# Tuning a minibinder against methylmalonyl-CoA epimerase

The target is methylmalonyl-CoA epimerase from Blautia, or possibly one domain of it: MAKIDHAAIRTSSYEDAQKFFEDVFDMHMWREIGEKPERKCWFREGIQLCEVSAINTDAENGYDHISIAVDSVEKTMEKIKAYPVKPINDHWFSLPDGTRIELKLLANWKVND

The starting design is a 77-residue minibinder: SEEGMREALKKRLNRMLVELWRRESSLFRQLFATVDAIERNPTPALRARRAELSARLRVTERQIDILEDIIFDLFPN

Predicted structure:
Amino acid sequence: MAKIDHAAIRTSSYEDAQKFFEDVFDMHMWREIGEKPERKCWFREGIQLCEVSAINTDAENGYDHISIAVDSVEKTMEKIKAYPVKPINDHWFSLPDGTRIELKLLANWKVND
Amino acid sequence: SEEGMREALKKRLNRMLVELWRRESSLFRQLFATVDAIERNPTPALRARRAELSARLRVTERQIDILEDIIFDLFPN
Repeated sequence: MAKIDHAAIRTSSYEDAQKFFEDVFDMHMWREIGEKPERKCWFREGIQLCEVSAINTDAENGYDHISIAVDSVEKTMEKIKAYPVKPINDHWFSLPDGTRIELKLLANWKVND
Repeated sequence: SEEGMREALKKRLNRMLVELWRRESSLFRQLFATVDAIERNPTPALRARRAELSARLRVTERQIDILEDIIFDLFPN
């Protein structure tokens, strides 16, 4: 079984993006940590926003990663060996285009409850 | 005051967390590049570097998990 734990997006428009997700989608922030200009926040609906500086990281706006909660990280990392993906370590891999994905245990999946 | 000390503690813990996130990001980029390099030209030196970076990343990830849990327990929203 697998569930989306969160999708992480890097943005230099951090506060505007927070308001956008709250206002347009009625999303509910349940956690914010870090310090300006490098904060992270999580919405209960599964969005994570990662603050980046507009001056130094403009090219880094956009997709950061998706975190997927699975029954077994080890078994999942074994299954992906049959596919053209790039294992990075014991719980990160990337799709062929460099799209990185994090695996977590489903037993630890509590953000959306 | 207790309120002022509590705010100072929260700020200090968040600064520590930001430094750990920066370290994690740097280690991840280096590890990713090392995996790419091994695919093109596997050498014992590159494999040793991958193992070192993997170990350092794991330690940093553990430190982040612990610190995030502490912050969440002390300053729930």

The site has two main patches. One runs from the target's W30 to W42, a strand and loop region that includes the hydrophobic I33 and the acidic E35 and E38. The other stretches from K86 to W92, with R100 nearby. The binder lays two helices across both.

Every structure and binding effect here is computed, and none is measured. Each step makes one or two swaps in the best design so far, the incumbent, and is compared with it.

## 1. Position 24

Does E to Q at position 24 compromise binding? No, predicted binding is intact. This site on the binder's first helix makes no steady contact with the target, charged or neutral. A salt bridge from the binder's E68 to the target's R31 drops out at little apparent cost. The starting design remains the incumbent.

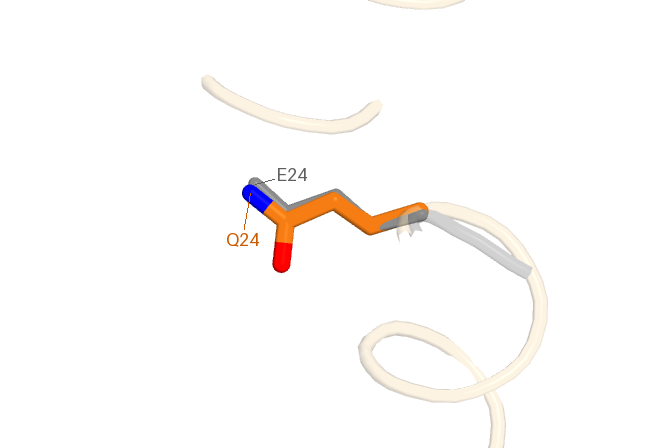
E to Q at position 24, with the old side chain gray and the new one orange; target residues, blue in these close-ups, are too distant to appear here. Only one of the repeated predictions is pictured each time, with dashes for its possible hydrogen bonds; only those that persist from model to model count as bonds in the text.

## 2. Positions 32 and 39

What do F to I at position 32 and E to Q at position 39 do to binding? The prediction is about the same, so neither is kept. Both sit on the first helix. Isoleucine rests on the target's I88 as phenylalanine did, trading one hydrophobic contact for another, while glutamine settles against the target's K86, which glutamate only grazed.

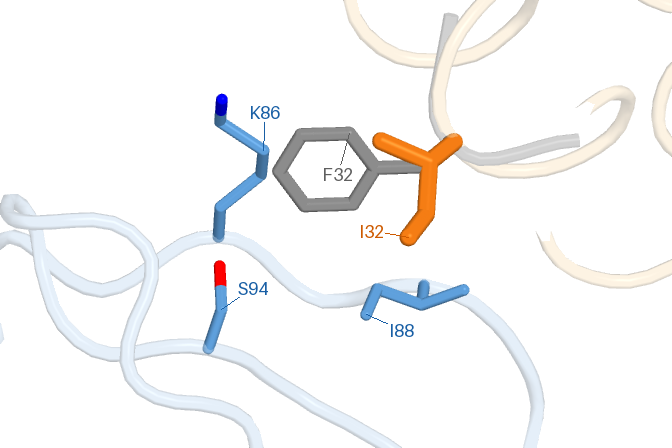
F to I at position 32, with the target's K86, I88 and S94.

## 3. Position 71

Is I to V at position 71 an upgrade? It is more of a predicted sidegrade. On the second helix, valine nestles against the target's I33, which isoleucine hardly reached. The binder's E61 also leans on the target's H91 but comes near the like-charged E102, so gains and costs may cancel. The incumbent stays.

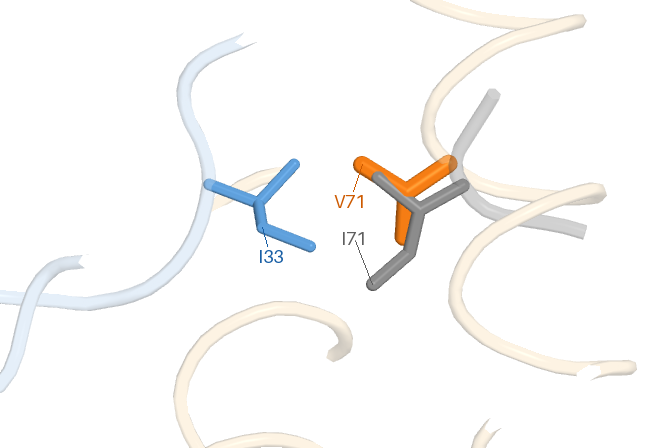
I to V at position 71, with the target's I33.

## 4. Positions 14 and 28

Do N to M at position 14 and F to M at position 28 hurt binding? No, it holds steady in the model. On the first helix, M14 gives up asparagine's hydrogen bond to the target's G34 backbone and spreads over I33, G34 and E35. M28 keeps the target's W92 but loses I88 and R100. One swap could be masking the other, and neither is kept.

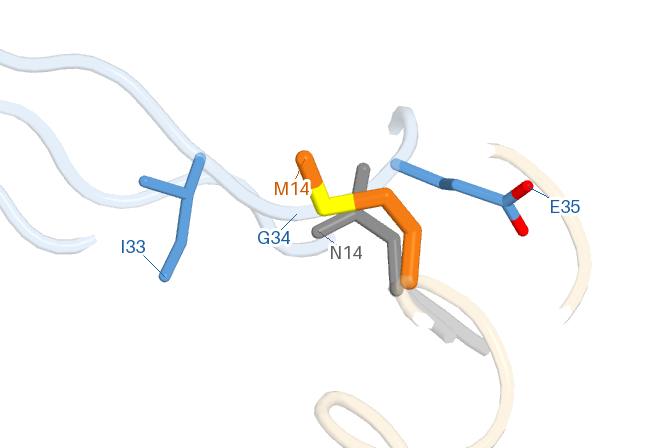
N to M at position 14, with the target's I33, G34 and E35.

## 5. Position 32

How does F to E at position 32 affect binding? It enhances predicted binding. Phenylalanine lay against the target's I88, whereas glutamate forms a salt bridge with its R100. With the target's K86 also close, this spot seems to suit a negative charge better than the hydrophobic F or I. The binder's E68 loses its bridge to the target's R31, yet this design becomes the incumbent.

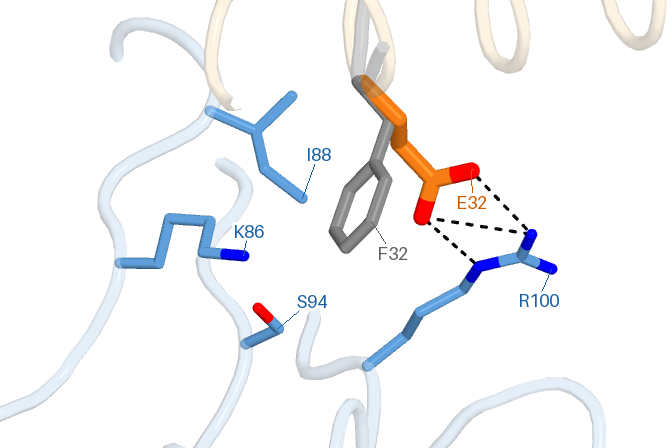
F to E at position 32, with the target's K86, I88, S94 and R100.

## 6. Position 11

Is K to S at position 11 an improvement? No, the two come out level in the prediction. Early in the first helix, lysine lies against the target's E35, and serine hydrogen bonds to it instead. Either contact appears to serve, and the incumbent is unchanged.

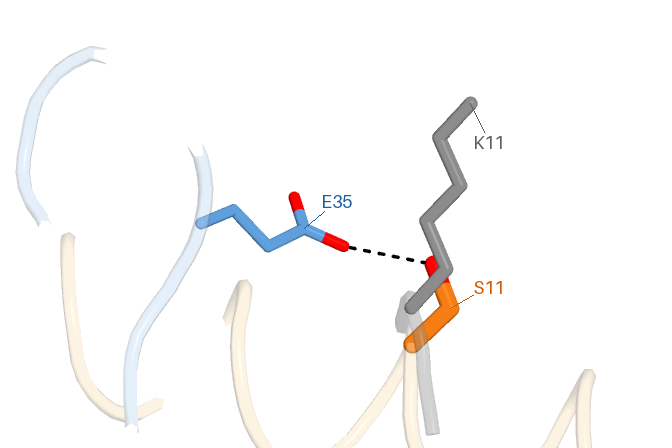
K to S at position 11, with the target's E35.

## 7. Position 58

Does R to F at position 58 weaken binding? No, computed binding barely moves. The second helix loses its salt bridge to the target's D90, and phenylalanine finds no lasting partner. The binder's L31 also lets go of the target's N89, and its R50 of the I88 backbone. The contacts don't explain why these losses cost so little. The swap is not kept.

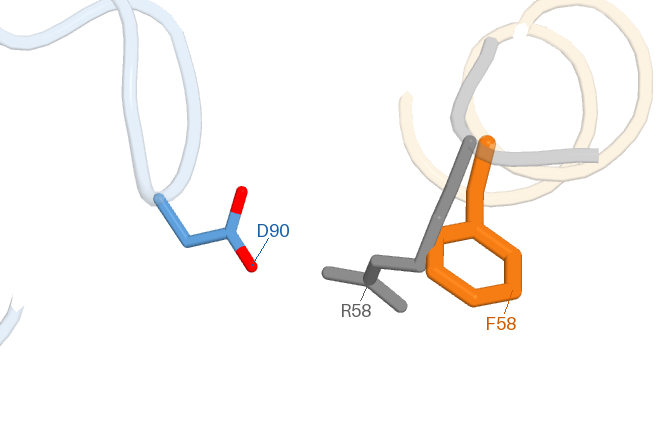
R to F at position 58, with the target's D90.

## 8. Position 72

What does F to Q at position 72 mean for binding? It is predicted to be unaltered. Near the end of the second helix, phenylalanine leans on the target's R31, while glutamine only brushes W30 and R31. The binder's E68 and D69 now form salt bridges with that arginine, perhaps making up the difference. The incumbent holds.

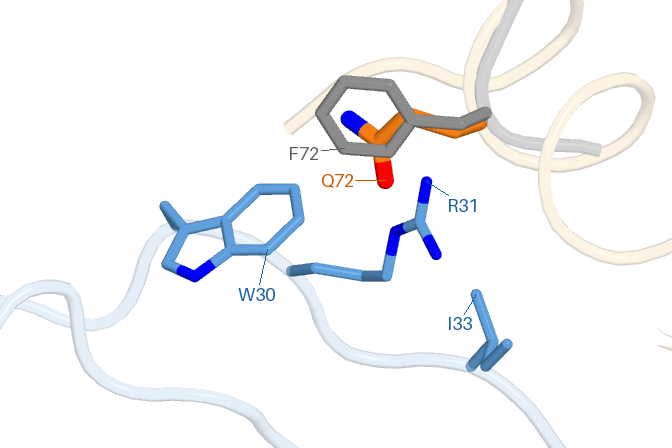
F to Q at position 72, with the target's W30, R31 and I33.

## 9. Position 28

Is F to L at position 28 an upgrade? Yes, a predicted upgrade, and the new incumbent. Leucine keeps the contacts with the target's W92 and R100 but leaves I88, which the binder's E32 picks up. The binder's E39 gains a salt bridge to the target's K86, and its S54 a hydrogen bond to N89. A smaller hydrophobic side chain may let the helices seat better on this patch.

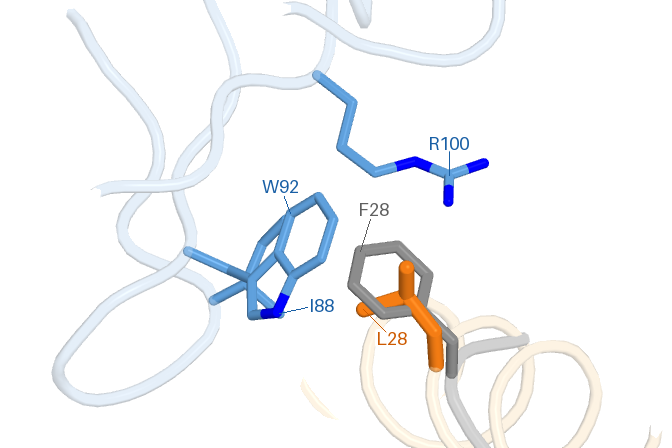
F to L at position 28, with the target's I88, W92 and R100.

## 10. Position 33

Does A to G at position 33 compromise binding? No, modelled binding is intact. Neither residue has a stable contact with the target. Glycine tends to loosen a helix, and the binder's R15 does lose a salt bridge to the target's E35, but no clear penalty follows. Alanine stays.

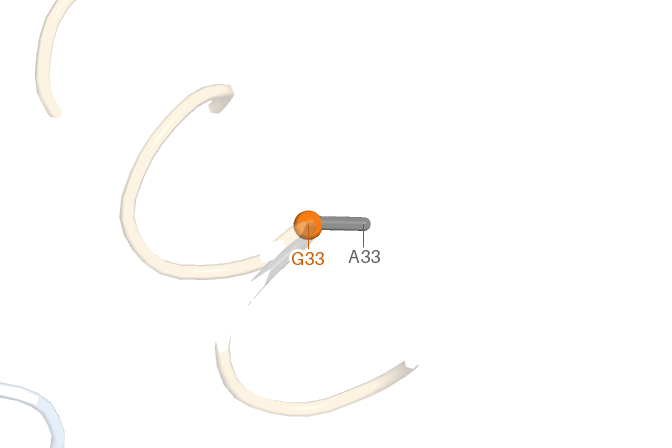
A to G at position 33, with no target residue near enough to draw.

## 11. Positions 21 and 57

What follows from W to S at position 21 together with L to D at position 57? Predicted binding falls sharply, and the binder can no longer be placed with confidence. In the incumbent, the first helix's W21 covers the target's I33, G34, R39 and K40, while the second helix's L57 skims N89 and W92.

Serine cannot fill a tryptophan's space, and aspartate puts a charge where a hydrophobic side chain was, possibly unsettling the binder itself. Either or both could be responsible, and both are discarded.

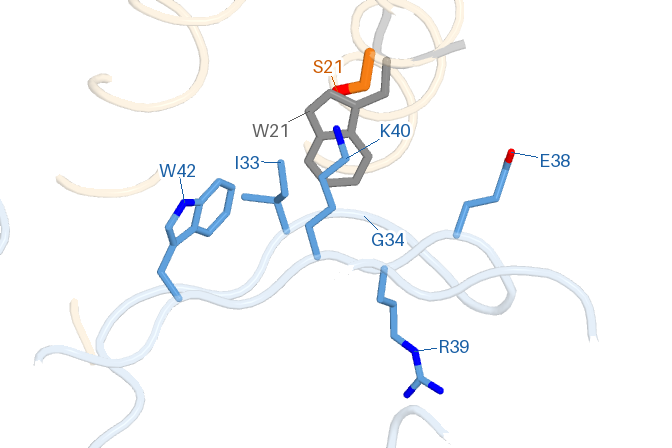
W to S at position 21, with the target's I33, G34, E38, R39, K40 and W42.

## 12. Position 31

Is L to A at position 31 a step up? No, it is a predicted downgrade. From the first helix, leucine presses on the target's I88 and N89, but alanine scarcely reaches I88. The hydrogen bond from the binder's S54 to N89 disappears too, along with some contacts at the other patch. This loop seems to need a fuller side chain against it, so leucine stays.

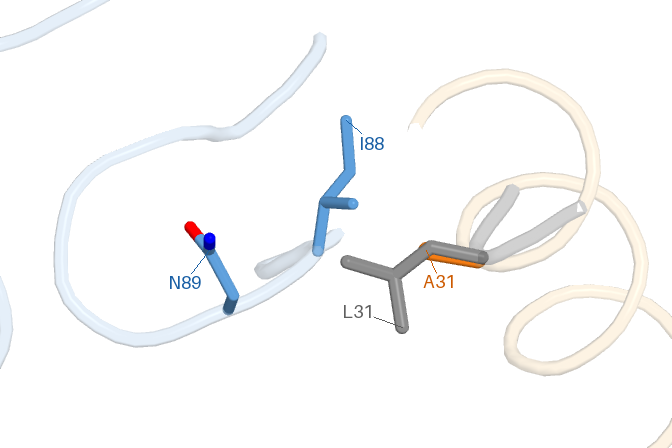
L to A at position 31, with the target's I88 and N89.

## 13. Position 28

Does L to I at position 28 cost any binding? Yes, the prediction is weaker. Isoleucine still meets the target's W92 and R100, but the binder's L31 and S54 both lose hold of the target's N89. Isoleucine branches closer to the backbone than leucine, which may nudge the helix out of its best fit. The incumbent stands.

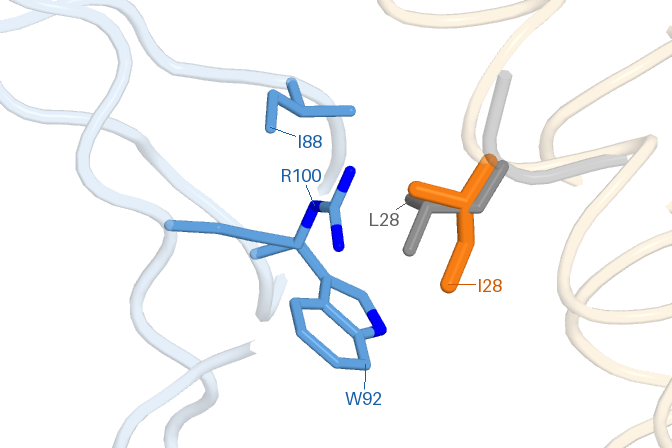
L to I at position 28, with the target's I88, W92 and R100.

## 14. Positions 18 and 71

How does binding respond to V to I at position 18 plus I to V at position 71? It is predicted to strengthen, and both swaps enter the incumbent. On the first helix, I18 keeps valine's contact with the target's E38 and gives up G34. V71 again settles on the target's I33, and the binder's terminal N77 reaches the target's R31.

The swap at 71 was neutral alone in step 3, which hints at a role for position 18 or the pairing. That was on an earlier design, though, and I18 is never tested alone, so the credit stays with the pair.

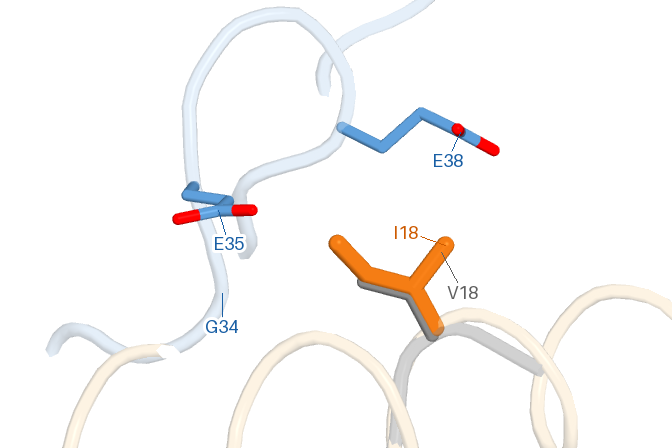
V to I at position 18, with the target's G34, E35 and E38.

## 15. Position 15

Is R to Y at position 15 an upgrade? It is a sidegrade in the model. Tyrosine lies against the target's E35, which this first-helix arginine now only grazes. The binder's N14 gains a hydrogen bond to E35, while its N77 slips off the target's R31. The trade looks even, and arginine stays.

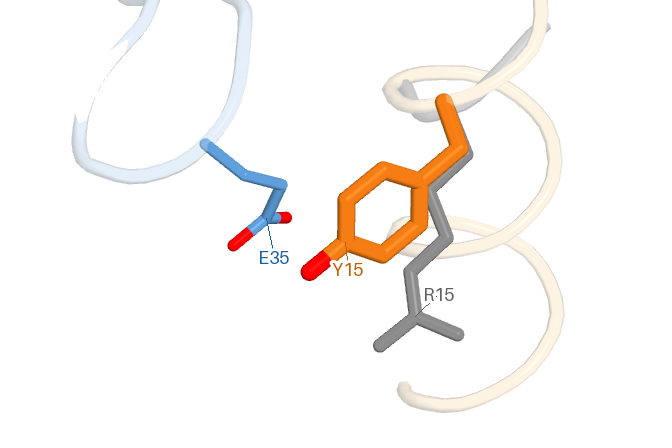
R to Y at position 15, with the target's E35.

## 16. Position 28

Does L to E at position 28 compromise binding? Yes, predicted binding is much weaker. Glutamate forms a salt bridge with the target's R100 but gives up leucine's snug contact with W92 and R100. The binder's S54 loses the target's N89, and its E68 the bridge to R31. Glutamate helped one helical turn away at position 32, but here a salt bridge apparently cannot pay for the lost hydrophobic fit. Leucine stays.

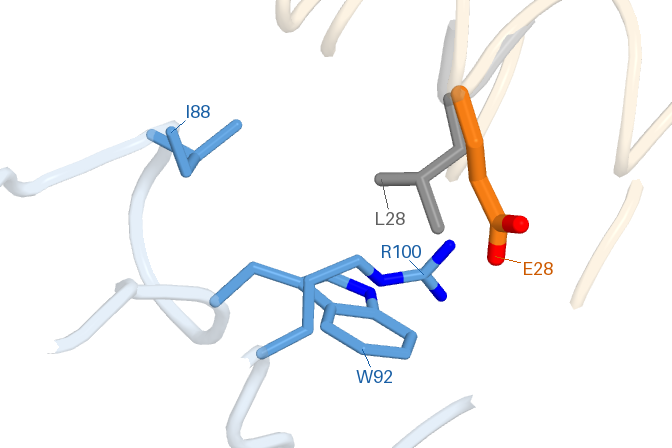
L to E at position 28, with the target's I88, W92 and R100.

## 17. Position 25

What is the consequence of S to A at position 25? Computed binding is essentially unchanged. Alanine generally suits a helix, but neither side chain holds a contact with the target from this spot. The incumbent keeps its place.

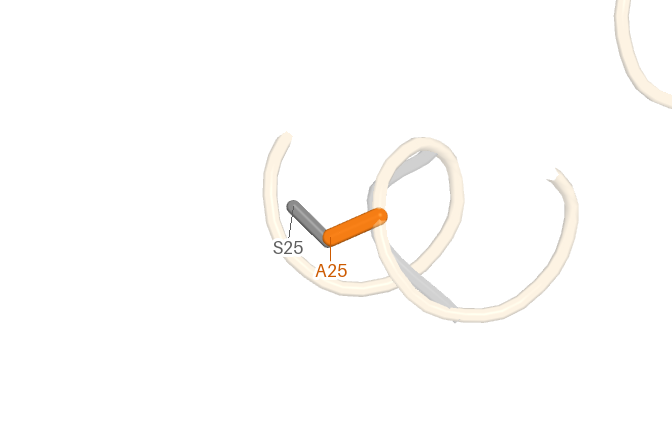
S to A at position 25, with no target residue close enough to show.

## What this target wants

The best design comes from step 14 and carries I18, L28, E32 and V71. It is predicted to bind far better than the start, with a confidently modelled interface.

Its sequence is: SEEGMREALKKRLNRMLIELWRRESSLLRQLEATVDAIERNPTPALRARRAELSARLRVTERQIDILEDIVFDLFPN

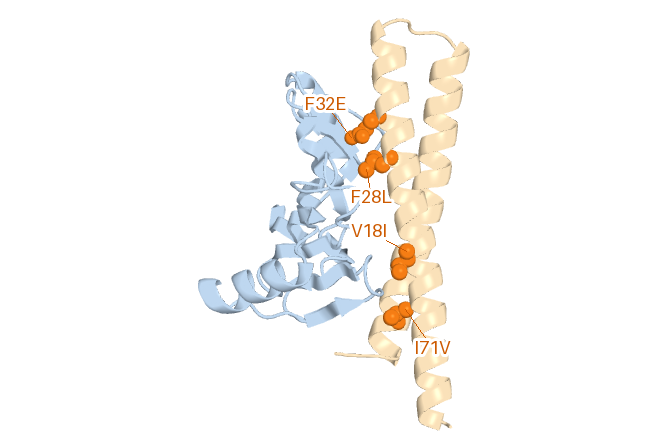
The final complex, with the target pale blue, the binder pale orange and the side chains that differ from the start as orange spheres.

At the patch around the target's I88 and W92, the predictions favor hydrophobic packing ringed by polar contacts. Binder position 28 does best with leucine, ahead of phenylalanine and isoleucine and far ahead of glutamate. Position 31 prefers leucine's bulk to alanine. Position 32 favors glutamate facing the target's R100, while the binder's D36 and E39 pair with K86. The hydrogen bond from the binder's S54 to the target's N89 goes missing in each single swap that lowers predicted binding, so it looks worth preserving.

At the other patch, the favored design covers the target's I33 with L17, W21 and V71, sets I18 and R22 against its E38, and offers the acidic E68 and D69 to its R31. Binder positions 11, 15, 24, 25, 33, 58 and 72 tolerate the swaps tried.

The predictions argue against shrinking position 31, placing an acid or isoleucine at 28, and replacing W21 and L57 together with small polar residues.